Client: The target is small ribosomal subunit protein bS6 from Bacillota. The site spans two helices and a neighbouring loop and strands.

Target sequence: MRAYETMLVLKADLEEAARDAAIEKYEGVVAKEGGTVLPTTKLGKRRLAYEINKNREGFYALLNFEANTTTPAELERLLKIDENVLRYLTTVKEQ

Starting nanobody, numbered sequentially like the target: QLQLVESGGGLVQAGGSMRLSCAASGFSGSILMGWHRQAPGKQRELVAKIYTRGAEYDDSVKGRFTISRDNTKNTVYLQMNSLKVEDTAVYYCAAYVIEDDLLHRYWGQGTQVTVSS

Predicted starting complex, target first:
């Protein structure tokens, strides 16, 4: 088990319920894979450094979890096909 | 099949306490769970969500409500203290499950909580 952090950037025009559902999906993926899910840090709307799919803002959230090394790949498989996700990055946290 | 059964609701005086329970059955592995509520004429809103480690609360209930889980009984609890008339609502247990790469939210039937002044 290692500690990971996944930054999600969601379309800023999503309603709060849709943003929460998107976050809950990825929290659920970690749980389904047997990971330990901690509360997600919602950073809020921020301007993007450059336009992504005609979006100049994104809603930033940090997923915090502990999982085996296969879980980040499963998250990214789903993140890359999600129309509501503008960008994502998973990093290993130092212990 | 995943089923959620709430219990513990009823009538309570303002300032009082109440504990809701939600028994989950028909699931395998870890699932994320929470409590929502719906006041008359309002949309259903999140009250508390429990993670594998840690919890999230709506600002209106922080410090008054505590969500907890007993994994040996597959049961989630909502301890409600210092209840206010504004807490009057139907309380729903929710489970968040990934099936076929899709998020599904499962709901219980709801339990009425009425806080009298």
């Amino acid at each position: 088990m290692r500690a990971y952090e996944t930054m999600l950037v969601l379309k800023a025009d999503l309603e709060e319920a849709a943003r929460d559902a998107a976050i809950e999906k990825y929290e659920g993926v970690v749980a389904k894979e047997g990971g330990t899910v901690l509360p997600t840090t919602k950073l809020g709307k921020r301007r993007l450094a450059y336009e992504i799919n005609k979006n100049r803002e994104g809603f930033y959230a940090l997923l915090n979890f502990e999982a085996n090394t296969t879980t980040p790949a499963e998250l990214e498989r789903l993140l890359k096909i999600d129309e509501n996700v503008l960008r994502y990055l998973t990093t290993v946290k130092e212990q | 099949q995943l089923q959620l059964v709430e219990s513990g609701g009823g009538l309570v005086q303002a300032g009082g306490s109440m504990r809701l329970s939600c028994a989950a059955s028909g699931f395998s592995g870890s699932i994320l769970m929470g409590w929502h509520r719906q006041a008359p004429g309002k949309q259903r809103e999140l009250v508390a969500k429990i993670y594998t480690r840690g919890a999230e609360y709506d600002d209106s209930v922080k410090g008054r409500f505590t969500i907890s889980r007993d994994n040996t009984k597959n049961t989630v609890y909502l301890q409600m203290n210092s209840l206010k008339v504004e807490d009057t609502a139907v309380y729903y247990c929710a489970a968040y499950v990934i099936e076929d790469d899709l998020l599904h939210r499962y709901w219980g039937q709801g339990t009425q909580v009425t806080v009298s002044s």

Consultant: All structures and outcomes here are computed, and none is confirmed by experiment.

Client: The binder's L32, in CDR1, rests against target E27 and A31. What does L32I do?

Consultant: Computed binding goes up, and the change is kept. Isoleucine still meets target E27 but trades A31 for V37, which may be a better hydrophobic partner.

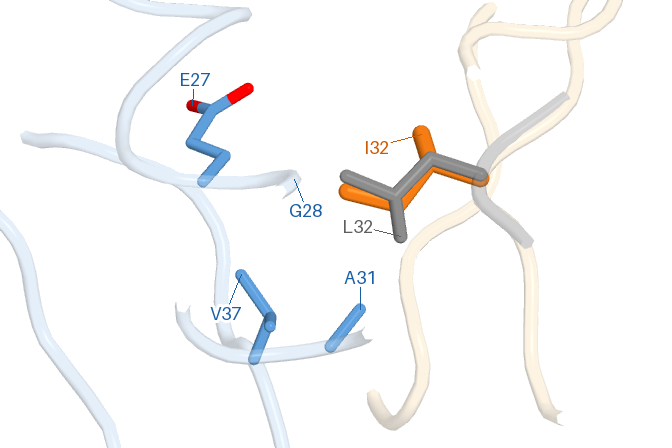
L32I, old side chain gray and new orange, with target E27, G28, A31 and V37 in blue. In every panel, a dashed line is a polar contact in that particular model; the text counts only contacts that most of the models share.

Client: And I32K, at that spot between target E27 and V37?

Consultant: The calculation strongly disfavors it, so I32 stays. No reliable binding pose emerges; perhaps a charge fits poorly beside target V37, despite the nearby glutamate.

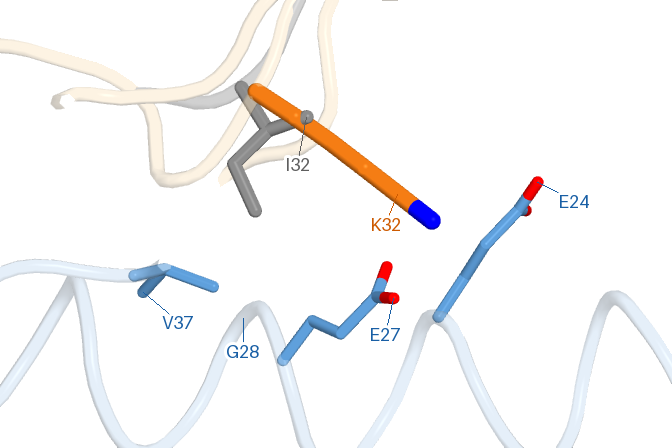
I32K overlaid on the earlier pose, with target E24, E27, G28 and V37.

Client: What about Y51R/R53V/G54V in CDR2? Y51 hydrogen-bonds to target E27 and lies against V37, L38 and P39. R53 touches target T36 and L38, pairs backbones with V37 and salt-bridges to E66. G54 grazes target P39.

Consultant: It is predicted to bind far more weakly and is dropped. The complex is uncertain. Losing the aromatic ring or salt bridge could matter, but no change is isolated.

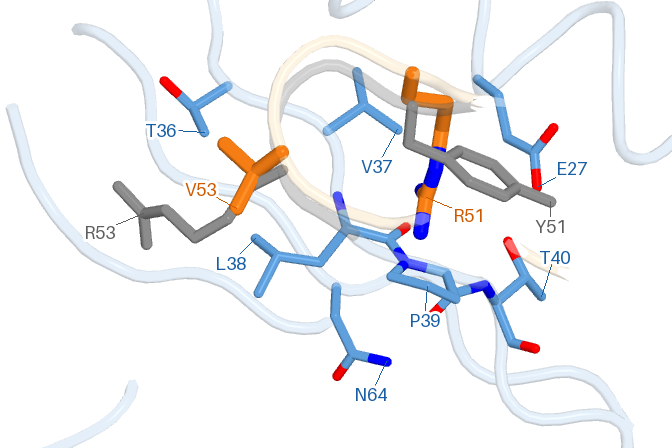
Y51R/R53V on the earlier pose, near target E27, V37, L38 and P39.

Client: I32H/R53V/G54W replaces the isoleucine touching target E27 and V37, the arginine paired with E66 and the glycine near P39. How does it fare?

Consultant: Computed binding falls sharply, with no dependable pose, so none is kept. Crowding or the lost charge pair might be responsible.

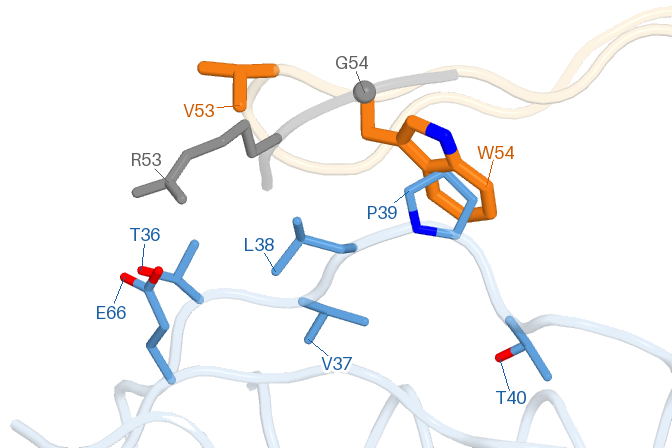
R53V/G54W on the earlier pose, near target T36, L38, P39 and E66.

Client: In CDR3, R105 forms a salt bridge with target E24. What does R105Q bring?

Consultant: It is expected to reduce affinity greatly, so arginine remains. The binder cannot be placed reliably, which leaves the cause open.

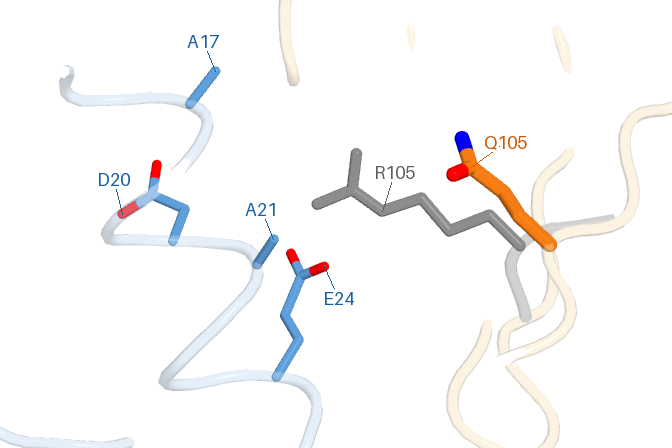
R105Q on the earlier pose, with target A17, D20, A21 and E24.

Client: What of G54I alone, where the binder's glycine skims target P39?

Consultant: It is heavily disfavored by the calculation, and glycine stays. As in the other trials replacing G54, no clear pose appears. The CDR2 turn may need glycine's small size or backbone freedom.

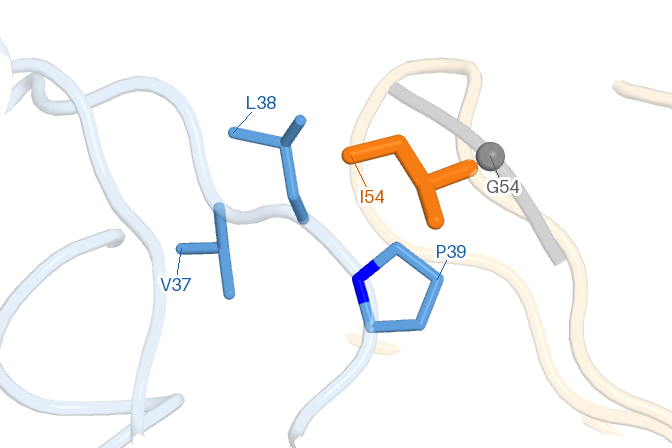
G54I on the earlier pose, with target V37, L38 and P39.

Client: S30 in CDR1 only brushes target A31. How about S30N?

Consultant: This is predicted to strengthen binding and joins I32 in the best design so far. Asparagine lightly touches target G35 as well as A31, so its longer reach may help.

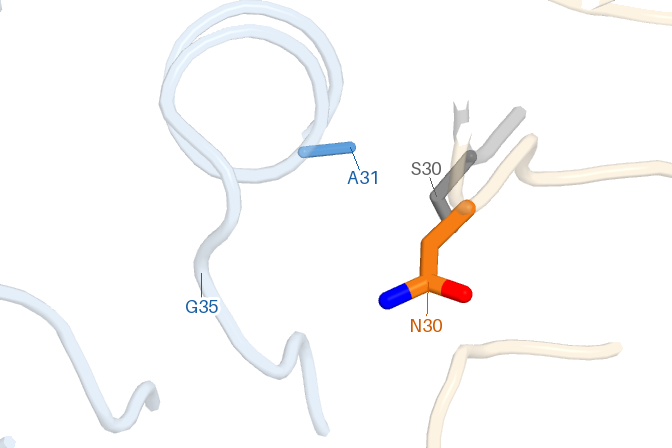
S30N with target A31 and G35.

Client: I98 in CDR3 sits against target K25, G28, V29 and K32. What happens with I98V?

Consultant: The calculation favors it, and it carries forward. Valine gives up target K32 but keeps the rest, while binder D101 gains a backbone hydrogen bond to target K25. A shorter side chain may let the loop settle against the helix.

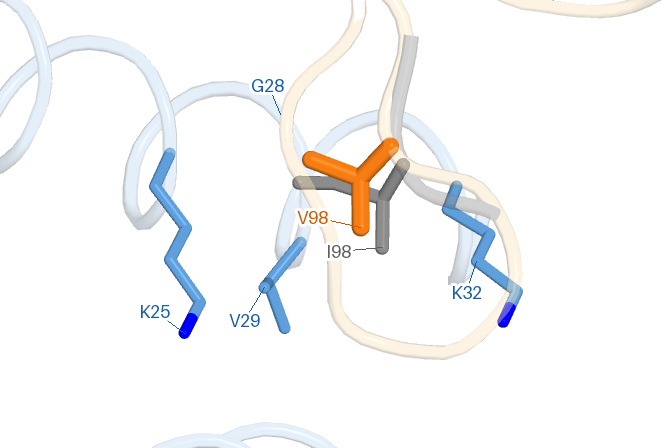
I98V with target K25, G28, V29 and K32.

Client: And I32V, the same trim at the binder residue touching target E27 and V37?

Consultant: Computed binding goes down steeply, so I32 is retained. There is no trustworthy pose to inspect, though valine may leave a gap in this setting.

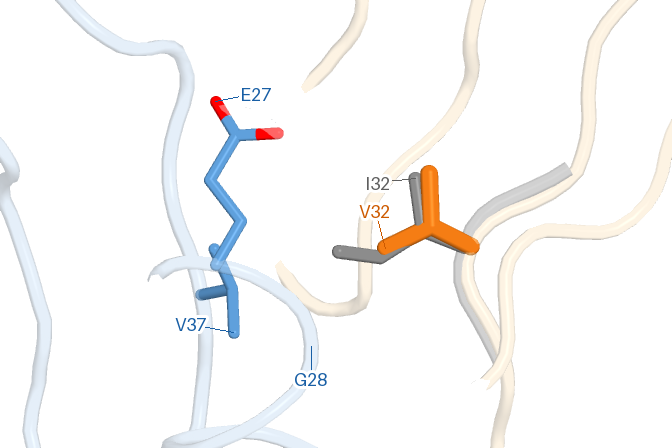
I32V on the earlier pose, with target E27, G28 and V37.

Client: What does R105V do in place of the arginine paired with target E24?

Consultant: Predicted binding is about unchanged, and the change is not adopted. Valine makes no lasting target contact, and binder N30 loses its touch on target A31. The salt bridge thus seems dispensable here, and the contacts do not explain why glutamine fares so differently in the earlier design.

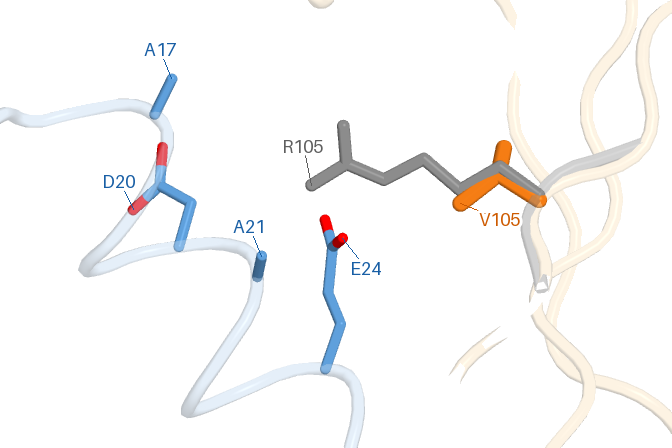
R105V with target A17, D20, A21 and E24.

Client: Consider T52S/R53L/D101E. T52 touches target T36 and V37 and hydrogen-bonds to the V37 backbone. R53 meets target T36, V37, L38 and E66. In CDR3, D101 bonds to target K25, salt-bridges to R77 and touches L78, close to the like-charged E74.

Consultant: The set is predicted to weaken binding greatly and is discarded. S52 and E101 preserve the old contacts, but L53 loses target T36 and E66, and binder N30 slips off target A31. The missing salt bridge is a plausible cause, though not an isolated one.

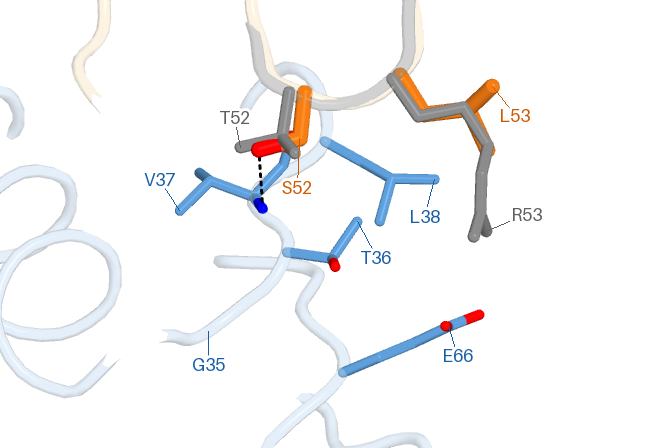
T52S/R53L with target G35, T36, V37, L38 and E66.

Client: How about I32V/T52V/E56K? I32 contacts target E27 and V37, T52 holds target T36 and V37, and E56 in CDR2 now just grazes target K42.

Consultant: Together they are expected to enhance affinity, making this the best design so far. V32 touches only target V37 and V52 only target T36, while K56 lies on target P39 and hydrogen-bonds to the T40 backbone. Binder R53 loses target T36 and its backbone bond to V37, but binder N30 gains a hydrogen bond to the backbone of target A31. Since I32V alone is strongly disfavored, the loops may be shifting together to accommodate it.

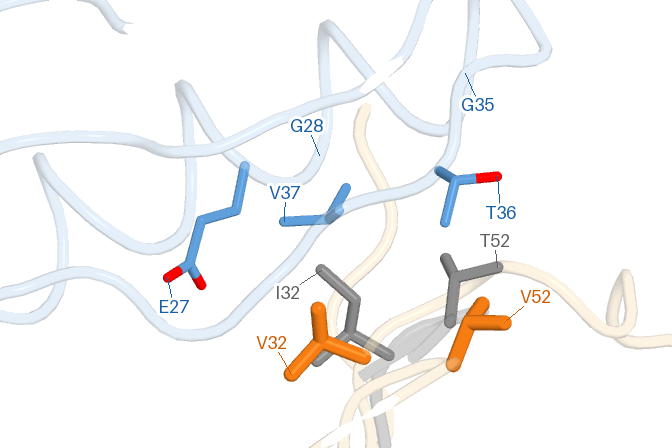
I32V/T52V with target E27, G28, G35, T36 and V37.

Client: From there, what does V32L/A55T/K56E do? V32 touches target V37, A55 in CDR2 skims target P39, and K56 engages target P39 and T40.

Consultant: That variant is predicted to bind much more weakly and is set aside. L32 moves to target E27, T55 still skims target P39, and E56 salt-bridges to target K42. Binder N30 loses its hold on target A31, which may outweigh the new charge pair.

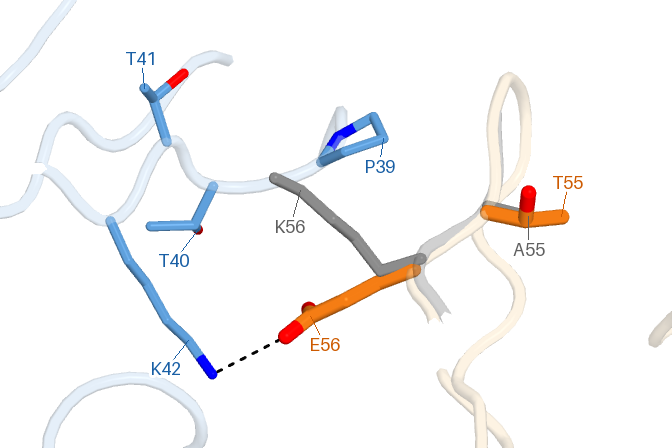
A55T/K56E with target P39, T40, T41 and K42.

Client: Binder N30 now rests on target A31 and hydrogen-bonds to the backbones of A31 and G35. What follows from N30S?

Consultant: A large drop in computed binding, so N30 stays. Serine merely brushes both residues, probably being too short to make those bonds.

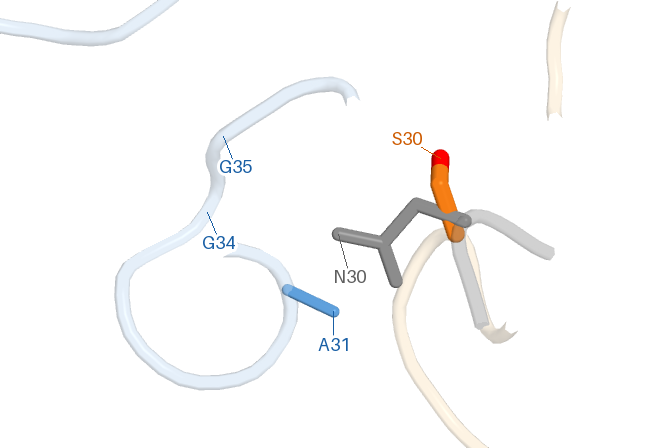
N30S with target A31, G34 and G35.

Client: L103 in CDR3 nestles against target A21, E24 and K25. And L103N?

Consultant: It is expected to reduce affinity severely, and leucine is kept. No convincing pose forms. A polar amide likely suits the alanine and the carbon stems of those charged side chains poorly.

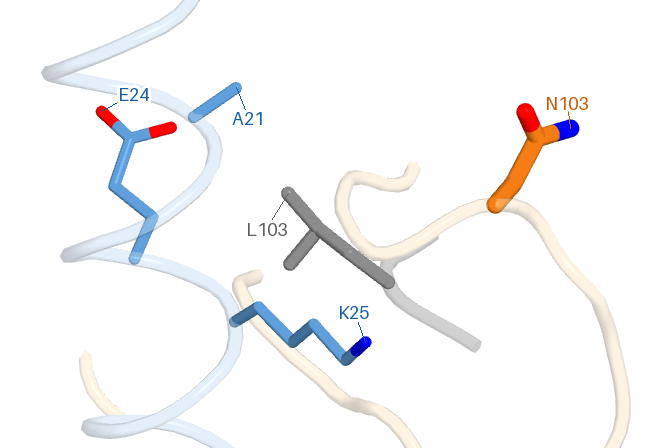
L103N on the earlier pose, with target A21, E24 and K25.

Client: What about V32L by itself, where valine meets target V37?

Consultant: The calculation disfavors it by a wide margin, so V32 remains. Leucine reaches target E27 as well as V37, yet binder N30 again loses its bond and packing with target A31. Leucine may be displacing CDR1, which could also account for the V32L/A55T/K56E result.

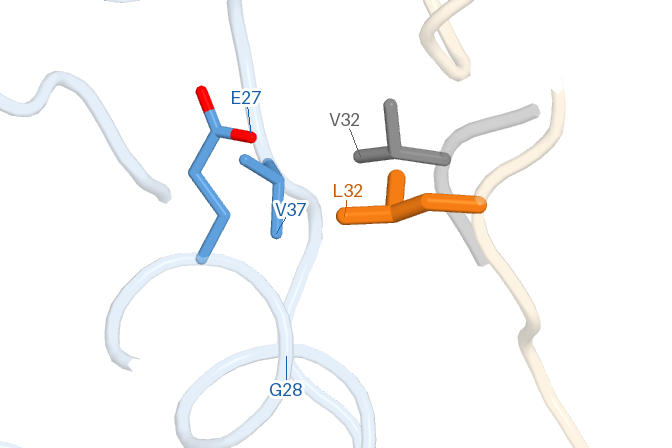
V32L with target E27, G28 and V37.

Client: And K56H, replacing the lysine on target P39 and the T40 backbone?

Consultant: Computed binding holds roughly level, and K56 is retained. Histidine only grazes target K42, suggesting that lysine's contacts contribute little.

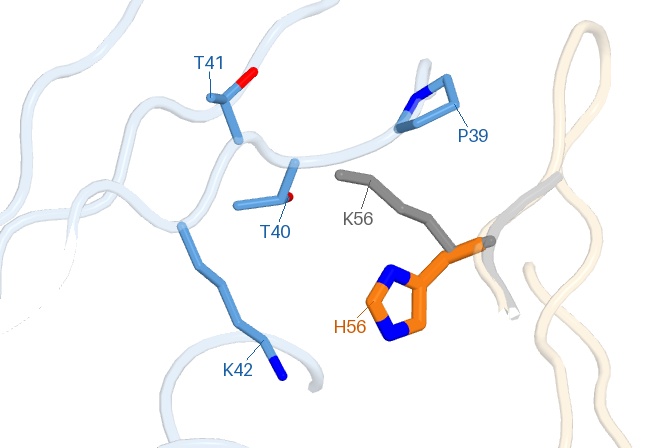
K56H with target P39, T40, T41 and K42.

Client: Which design is best overall?

Consultant: The one carrying S30N/L32V/T52V/E56K/I98V. It has a confidently modelled interface and is predicted to bind far more tightly than the start.

Its sequence: QLQLVESGGGLVQAGGSMRLSCAASGFSGNIVMGWHRQAPGKQRELVAKIYVRGAKYDDSVKGRFTISRDNTKNTVYLQMNSLKVEDTAVYYCAAYVVEDDLLHRYWGQGTQVTVSS

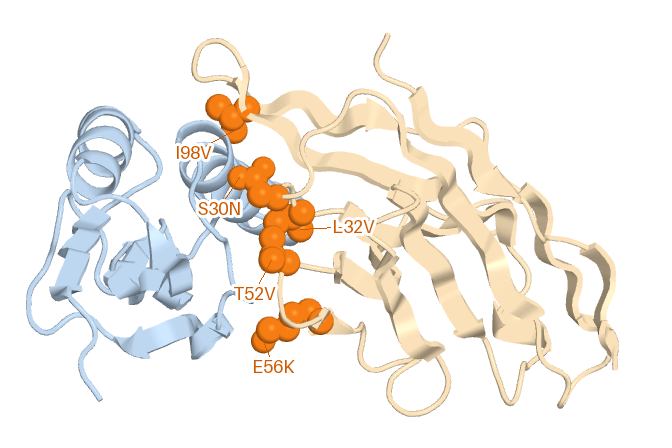
The final complex, target pale blue and binder pale orange, with side chains that differ from the start as orange spheres.

Client: So what does this target want from a binder?

Consultant: Along the target's first helix, the predictions favor hydrophobic V98 and L103 in the binder, with N30 bonding to exposed backbone at the helix end. They favor a branched residue at binder position 32: isoleucine, or valine when accompanied by T52V/E56K.

The modelled interface also rests on binder Y51 across the target loop and on salt bridges from binder K49 to target E24 and E27, R53 to target E66, and D101 to target R77, though no trial isolates these. Binder position 56 tolerates histidine and 105 tolerates valine. The calculations argue against lysine or leucine at 32, bulk at 54, serine at 30, asparagine at 103 and glutamine at 105.